Scientist: The target is an Hsp20/alpha crystallin family protein from a Hydrogenedentes bacterium.

Target sequence: MTACAPQVATRYLIPRVNVVDEAERVVIEAELPGVAKADLSLEVKDGELTLVGKRANATREGHYIMRERAFADYRRVFALSNAIDPTRIEAEMKDGLLTVTLHKTDRVKPRKINVN

Starting nanobody, numbered sequentially along the chain: EVQLVESGGGQVETGGSLRLSCQASGSDANSYNVAWFRQRPGKEREFVATINSDGTIITYGSSVKGRFTISRDNAKSTVYLQMNSLKPEDTAVYYCYAPRGSRTSWGQGTQVTVSS

Predicted starting complex, target first:
């Protein structure tokens, strides 16, 4: 990055995340304050999940005398190393926390063995 | 229950484009994830792309690498597959599919033929 990018307003914000690899699924938790579910985009391609979250502009009376948060969307890319069922990906947004559940294909899930 | 009907197949020259449609009908037609699969001659059915019910999650198969785009218009209960830069290896029967489906979750298929 050069010193000529003084506004940095054109950069993406990188959300903070947790990633949990479970036996039957991968769960991604991402902090996306100010992003409604309608402004969320998740794309899986070439073994990568790309998360983009567009921030809603606040409507406020008055005018800013300081604005440290740039007018920028969230973006983050995750490498997916497990066999994910591409038709069974789910997302839930609550209180600025996105939870993405990527179910594994049945061929990679542990098989339950009932012992009677 | 949901019924899926594909349309838009046909014959096209290499490098051409087609847009496939998958129209859903029945109760809760917009509440399902919809995927495209294809079956090339002599091959198993393979995943092409999926889009979730509100369009926030999109997944592409590796074989289509940026040439195909999935979208949906829930006002028309229709999912689209825009296929660009078509190659002879894209020749297949294309099916739409709802992954938690009953026996009515697969469409009947539409033939796409790409000539040299």
């Amino acid at each position: 990055m050069t010193a000529c990018a003084p506004q940095v307003a054109t950069r993406y914000l990188i959300p903070r995340v947790n990633v949990v690899d479970e036996a039957e699924r991968v769960v991604i938790e991402a902090e996306l304050p100010g992003v409604a579910k309608a402004d969320l985009s998740l794309e899986v391609k070439d073994g990568e999940l790309t998360l983009v979250g567009k921030r809603a502009n606040a409507t406020r009376e008055g005018h800013y005398i300081m604005r440290e948060r740039a007018f920028a969307d969230y973006r983050r890319v995750f490498a997916l190393s497990n066999a994910i069922d591409p038709t069974r990906i789910e997302a839930e947004m609550k209180d600025g926390l996105l939870t993405v559940t990527l179910h594994k294909t049945d061929r990679v899930k542990p098989r339950k063995i009932n012992v009677n | 229950e949901v019924q899926l009907v594909e349309s838009g197949g046909g014959q096209v020259e290499t490098g051409g484009s087609l847009r496939l449609s998958c129209q859903a009908s029945g109760s809760d037609a917009n509440s399902y994830n919809v995927a495209w699969f294809r079956q090339r001659p002599g091959k198993e059915r393979e995943f092409v792309a999926t889009i979730n019910s509100d369009g926030t999650i999109i997944t592409y198969g590796s074989s289509v690498k940026g040439r195909f785009t999935i979208s949906r218009d829930n006002a028309k209960s229709t999912v689209y597959l825009q296929m660009n830069s078509l190659k002879p290896e894209d020749t297949a029967v294309y099916y739409c599919y709802a992954p938690r489906g009953s026996r009515t979750s697969w469409g009947q298929g539409t033939q796409v033929t790409v000539s040299s």

Colleague: Every structure and effect here is computed, with no laboratory measurement behind it.

Scientist: What does T56L/I58T do in the binder's CDR2?

Colleague: The modelled interaction gets stronger, and this becomes the parent. T56 touched target K37 and made a backbone hydrogen bond with L42. Leucine loses that bond but reaches target K37, L40, L42 and A91, a largely nonpolar patch that plausibly suits it. Binder 58 keeps its backbone bonds to target L42 and V44. The pose also shifts, adding hydrogen bonds from binder N33 to target I89 and E90, so neither mutation can take sole credit.

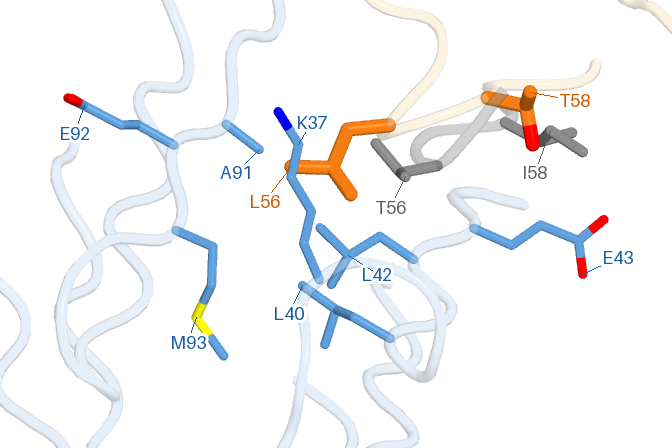
T56L/I58T near target K37, L40, L42 and A91, with old side chains gray, new ones orange and target residues blue. These views use one predicted model apiece and draw its polar contacts as dashes; the discussion ignores those that don't recur across predictions.

Scientist: And T50D/L56N, also in CDR2?

Colleague: That is predicted to impair binding severely, leaving no reliable pose. Binder T50 hydrogen-bonds to the backbone of target P86 and rests against T87. Aspartate may bury a charge there, while asparagine makes position 56 polar. Either could be responsible.

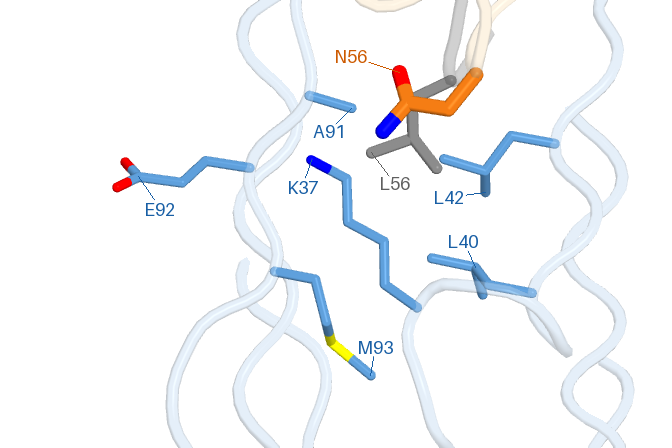
L56N overlaid on the parent's pose, near target K37, L40, L42 and A91.

Scientist: What about N33E/A35G in CDR1?

Colleague: Predicted binding drops sharply, and the model cannot place the binder with confidence. Binder N33 bonded to target E90 and the backbones of T87 and I89, while binder A35 touched T87. Glutamate cannot donate hydrogen bonds as an amide does, and glycine removes a methyl contact, so both are plausible liabilities.

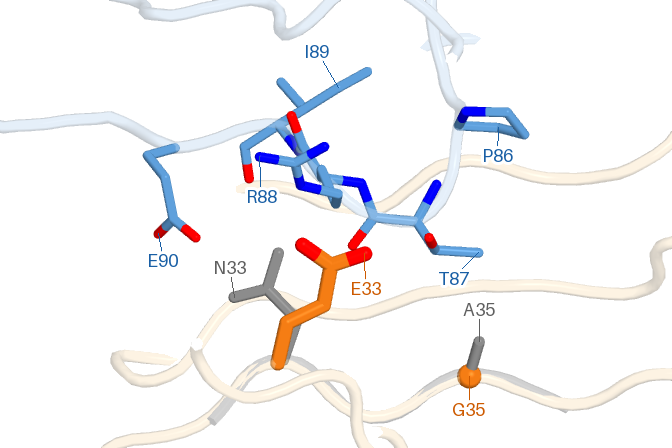
N33E/A35G overlaid on the parent's pose, beside target T87, I89 and E90.

Scientist: How does I57V in CDR2 fare?

Colleague: It is predicted to improve binding and is carried forward. Isoleucine lay against target L42, I89 and A91, and valine keeps the first two. Binder N33 also loses its bond to target E90. These contacts don't explain the gain.

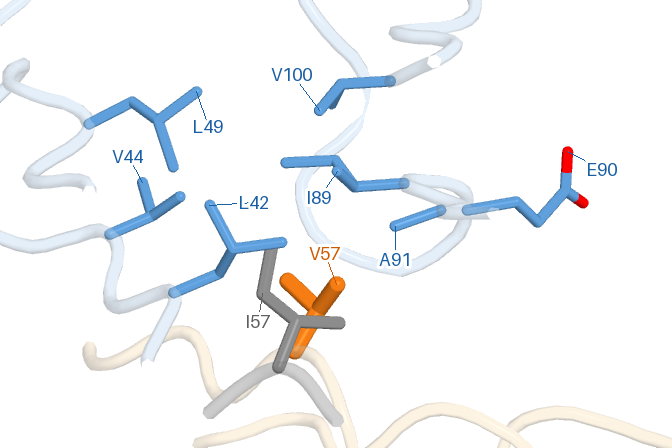
I57V among target L42, I89 and A91.

Scientist: And V57M at the same spot?

Colleague: The modelled interaction gets weaker, so valine stays. Methionine keeps target L42 and I89 and adds A91 and V100. Extra contacts need not mean a better fit, and this hydrophobic site may prefer a compact, branched side chain to a long, flexible one.

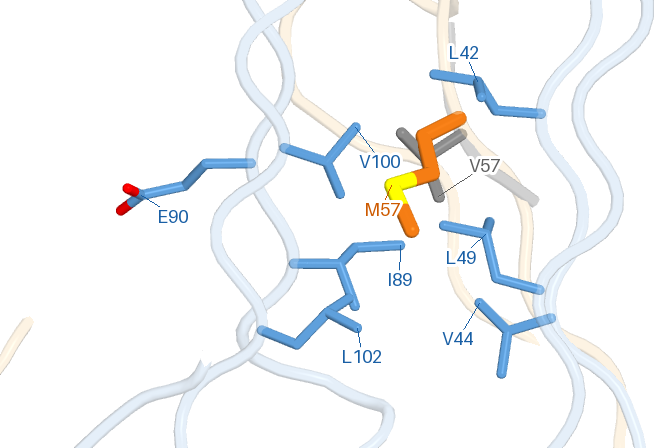
V57M near target L42, I89 and V100.

Scientist: What happens with L56M?

Colleague: Predicted binding is essentially unchanged, and the parent keeps leucine. Methionine covers the same target L40, L42 and A91, adding K37 and a backbone bond to L42. Either hydrophobic side chain seems to serve.

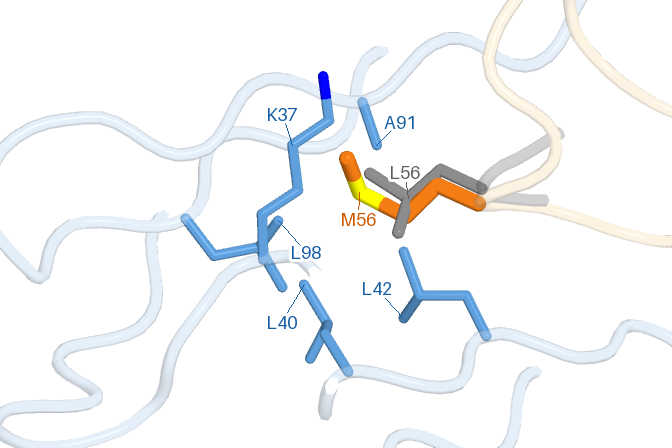
L56M beside target K37, L40, L42 and A91.

Scientist: Next is N52D, in CDR2.

Colleague: It is predicted to boost binding, making this candidate the parent. Asparagine only grazed target I89, E90 and A91, whereas aspartate sits against E90 and hydrogen-bonds to the A91 backbone. Binder L56 trades target L42 for K37 and E92, and binder V57 gains target E90. The benefit could come from the new bond or from this repacking.

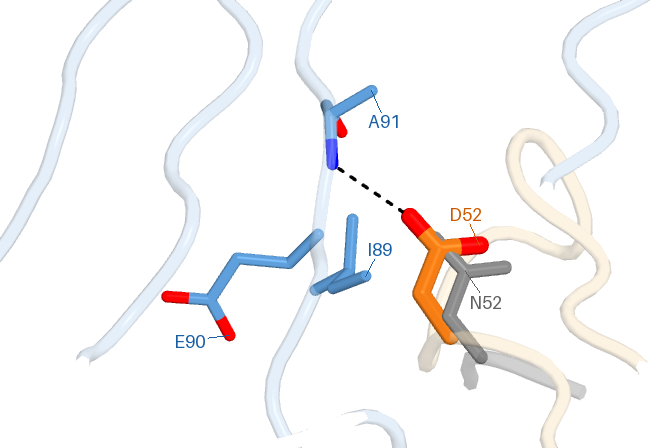
N52D alongside target I89, E90 and A91.

Scientist: What does T50L/D52W give?

Colleague: A far weaker modelled interaction, with no dependable pose. Leucine lacks the hydroxyl that binder T50 offers the target P86 backbone, and tryptophan puts a large ring where binder D52 met target E90 and A91. Crowding is plausible at either position.

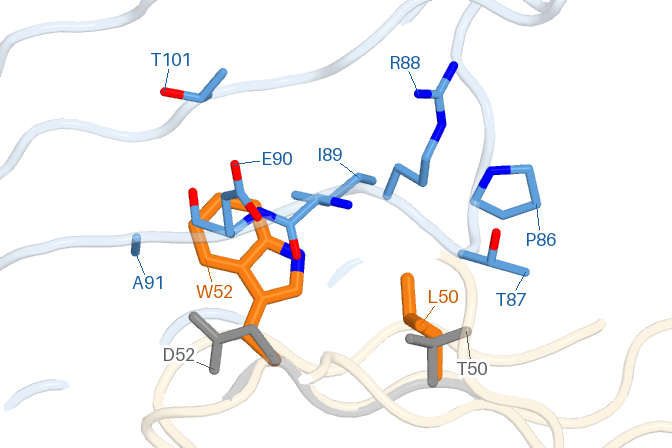
T50L/D52W overlaid on the parent's pose, near target P86, T87, E90 and A91.

Scientist: And T50Y alone?

Colleague: It is predicted to diminish binding greatly. Tyrosine still touches target T87, but bonds to the backbone of I89 instead of P86. The pose shifts and, despite some new contacts, binder N33 loses its bonds to target T87 and I89. The ring is probably too large to sit where threonine did.

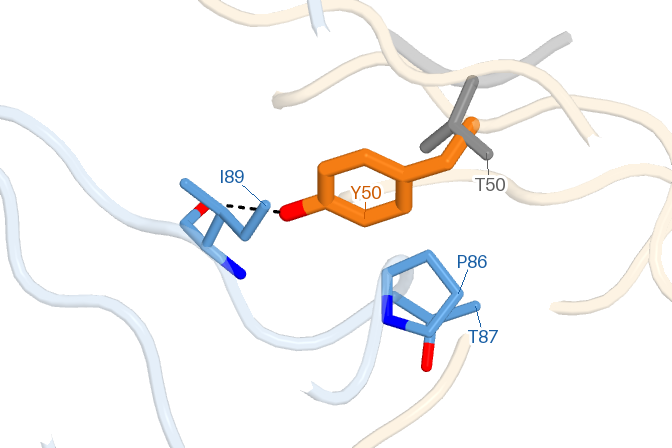
T50Y beside target P86, T87 and I89.

Scientist: How about V57I/T59F in CDR2?

Colleague: The modelled interaction gets much weaker, and no pose is convincing. Binder V57 nestled among target L42, I89, E90 and A91, and binder T59 against target V44 and P86. Both side chains grow, phenylalanine by much more, but this pair alone cannot assign the blame.

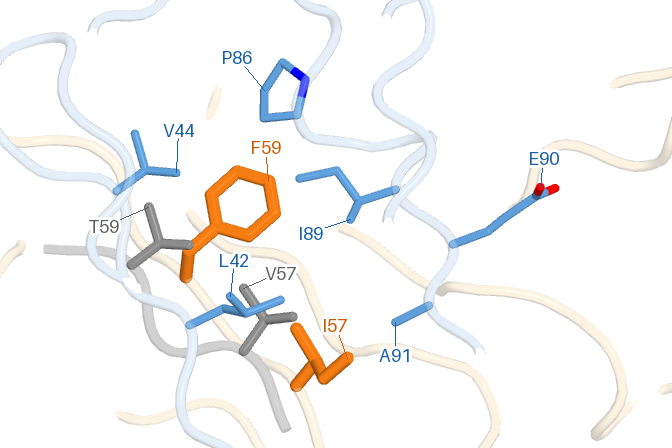
V57I/T59F with target L42, V44, P86 and I89.

Scientist: What does D52A do?

Colleague: It leaves predicted binding about level, so D52 stays. Alanine gives up the target E90 contact and the A91 hydrogen bond, merely brushing I89, while binder L56 swaps target E92 for L42. That bond therefore looks dispensable, and it is unlikely to be the whole reason aspartate beat asparagine.

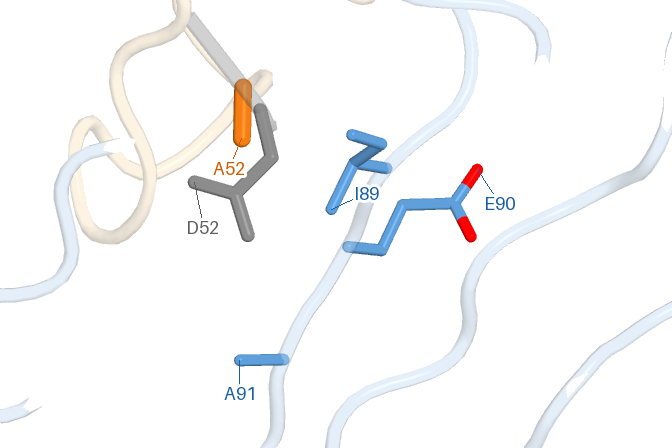
D52A next to target I89, E90 and A91.

Scientist: And T58N?

Colleague: The modelled interaction holds steady, and the parent stands. Like threonine, asparagine bonds to target L42 and V44 backbone to backbone, the way neighbouring beta strands pair.

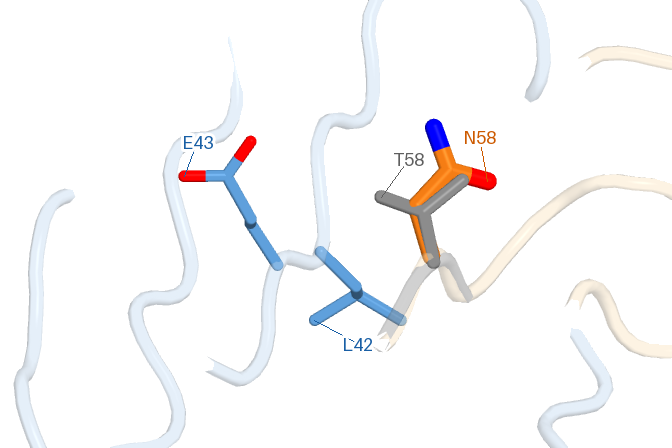
T58N beside target L42 and E43.

Scientist: What about a charge there, with T58K?

Colleague: Again there is no appreciable predicted change, and T58 remains. Lysine keeps both backbone bonds and forms no salt bridge with nearby target E43. The main chain appears to do the work at this position.

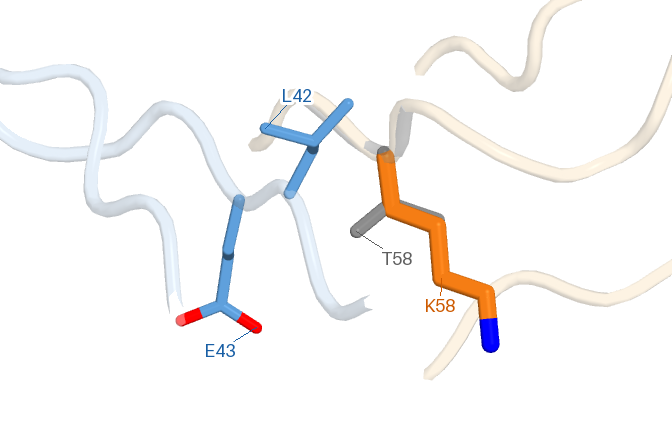
T58K near target L42 and E43.

Scientist: What does V57I do by itself?

Colleague: Predicted binding stays much the same, so valine is retained. Isoleucine keeps all of valine's contacts and adds target V44. Valine's earlier advantage thus seems to depend on context. This also points to T59F as the likely problem in V57I/T59F.

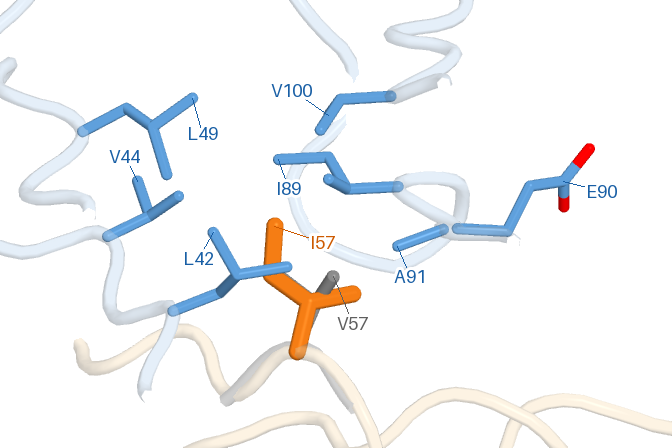
V57I among target L42, V44, I89, E90 and A91.

Scientist: And T50V/D52L?

Colleague: The pair is predicted to impair binding badly, with no trustworthy pose. Valine is about threonine's size but cannot hydrogen-bond to the target P86 backbone. Leucine brings nonpolar bulk beside target E90. Since alanine is tolerated at binder 52, the lost hydroxyl or the added bulk is a likelier cause than losing aspartate.

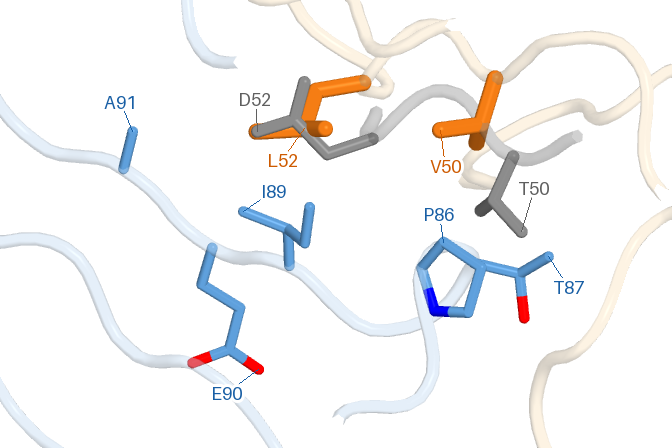
T50V/D52L near target P86, T87, E90 and A91.

Scientist: How does N33R/T59R turn out?

Colleague: Modelled binding is far weaker, and the binder finds no clear placement. Long, charged side chains replace binder N33, which bonded to the target T87 and I89 backbones, and binder T59, which lay against target V44 and P86. Either site may lack room for arginine.

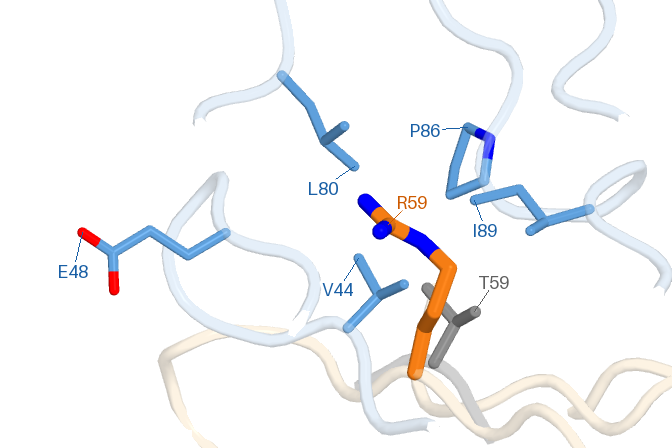
T59R overlaid on the parent's pose, near target V44 and P86.

Scientist: What about L56D/P99R, which reaches into CDR3?

Colleague: It is predicted to diminish binding steeply, also without a credible pose. Binder L56 touched target K37, A91 and E92, and binder P99 touched target T87 and R88. Aspartate would lose nonpolar packing and approach E92, while arginine could repel R88. Their effects can't be separated.

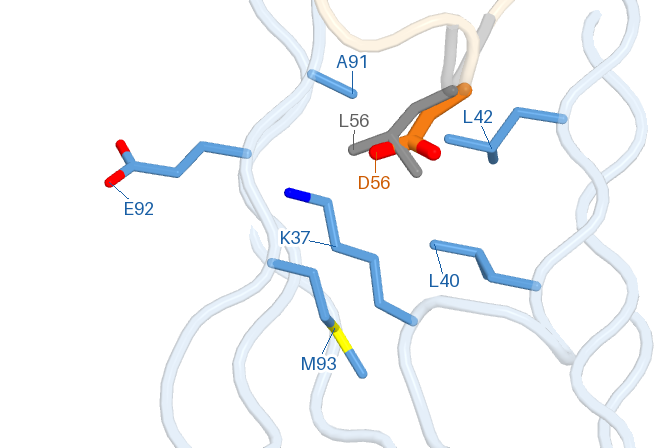
L56D overlaid on the parent's pose, near target K37, A91 and E92.

Scientist: And T58R/T59M?

Colleague: The modelled interaction weakens greatly. Arginine keeps the backbone bonds, and methionine adds target I84 to V44 and P86. But the pose shifts, and binder N33, A35 and framework F47 all lose target T87. Because lysine is tolerated at binder 58, methionine is the likelier cause, though it isn't tested alone.

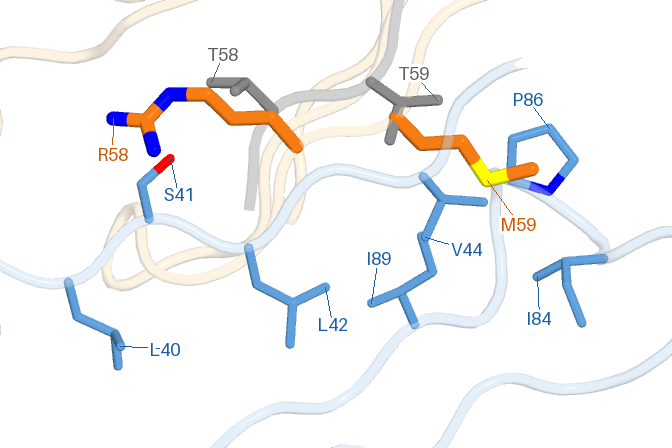
T58R/T59M with target L42, V44, I84 and P86.

Scientist: What does V57K do?

Colleague: It is predicted to impair binding heavily, and no pose is well supported. Binder V57 sat against target L42, I89, E90 and A91. Lysine would probably bury its charge among nonpolar side chains, which nearby E90 seems unable to offset.

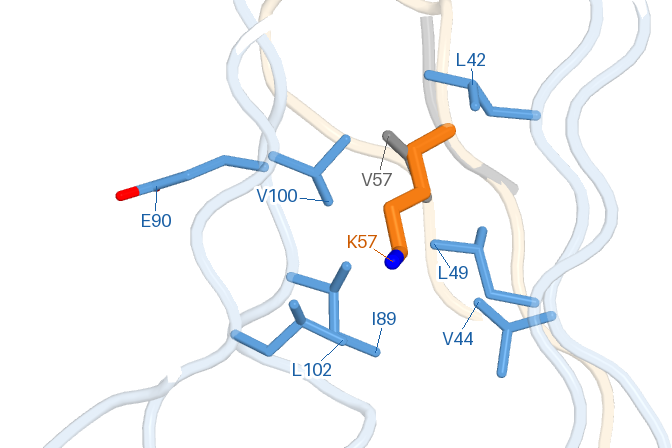
V57K overlaid on the parent's pose, among target L42, V44, I89 and V100.

Scientist: Which design comes out best overall?

Colleague: The one carrying N52D/T56L/I57V/I58T. It has a confidently modelled interface and is predicted to bind far better than the start.

Its sequence: EVQLVESGGGQVETGGSLRLSCQASGSDANSYNVAWFRQRPGKEREFVATIDSDGLVTTYGSSVKGRFTISRDNAKSTVYLQMNSLKPEDTAVYYCYAPRGSRTSWGQGTQVTVSS

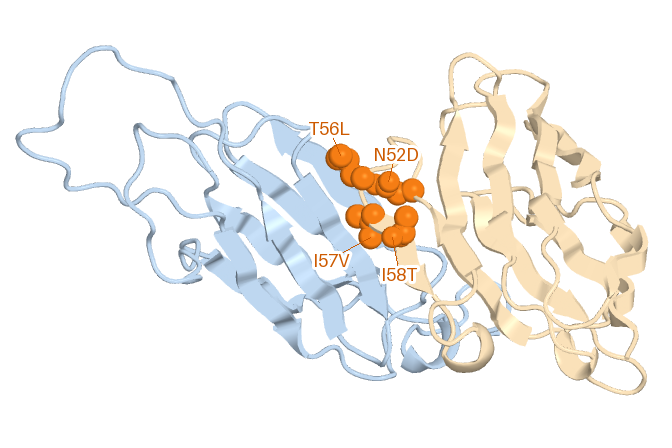
The whole final complex, with the target pale blue, the binder pale orange and side chains that differ from the start as orange spheres.

Scientist: So what does this target want from a binder?

Colleague: The predictions favor a CDR2 that pairs with the target strand at L42 and V44 through the backbones of binder 58 and framework Y60. Threonine, asparagine and lysine all serve at 58. Beside it, they favor leucine or methionine at binder 56, and valine or isoleucine at binder 57, facing target L42 and I89. Aspartate or alanine suits binder 52, and binder D54 forms a salt bridge with target K37.

The other anchor is the target loop around P86 and T87. Binder N33 and T50 hydrogen-bond to the backbone there, while binder A35, F37, F47, T59 and P99 pack around it. The predictions favor keeping N33, T50 and T59 small and polar, and avoiding tyrosine at 50 and methionine or lysine at 57. Bulk at 52 or 59 and charge at 33, 56 or 99 also look risky, though that evidence comes only from paired mutations.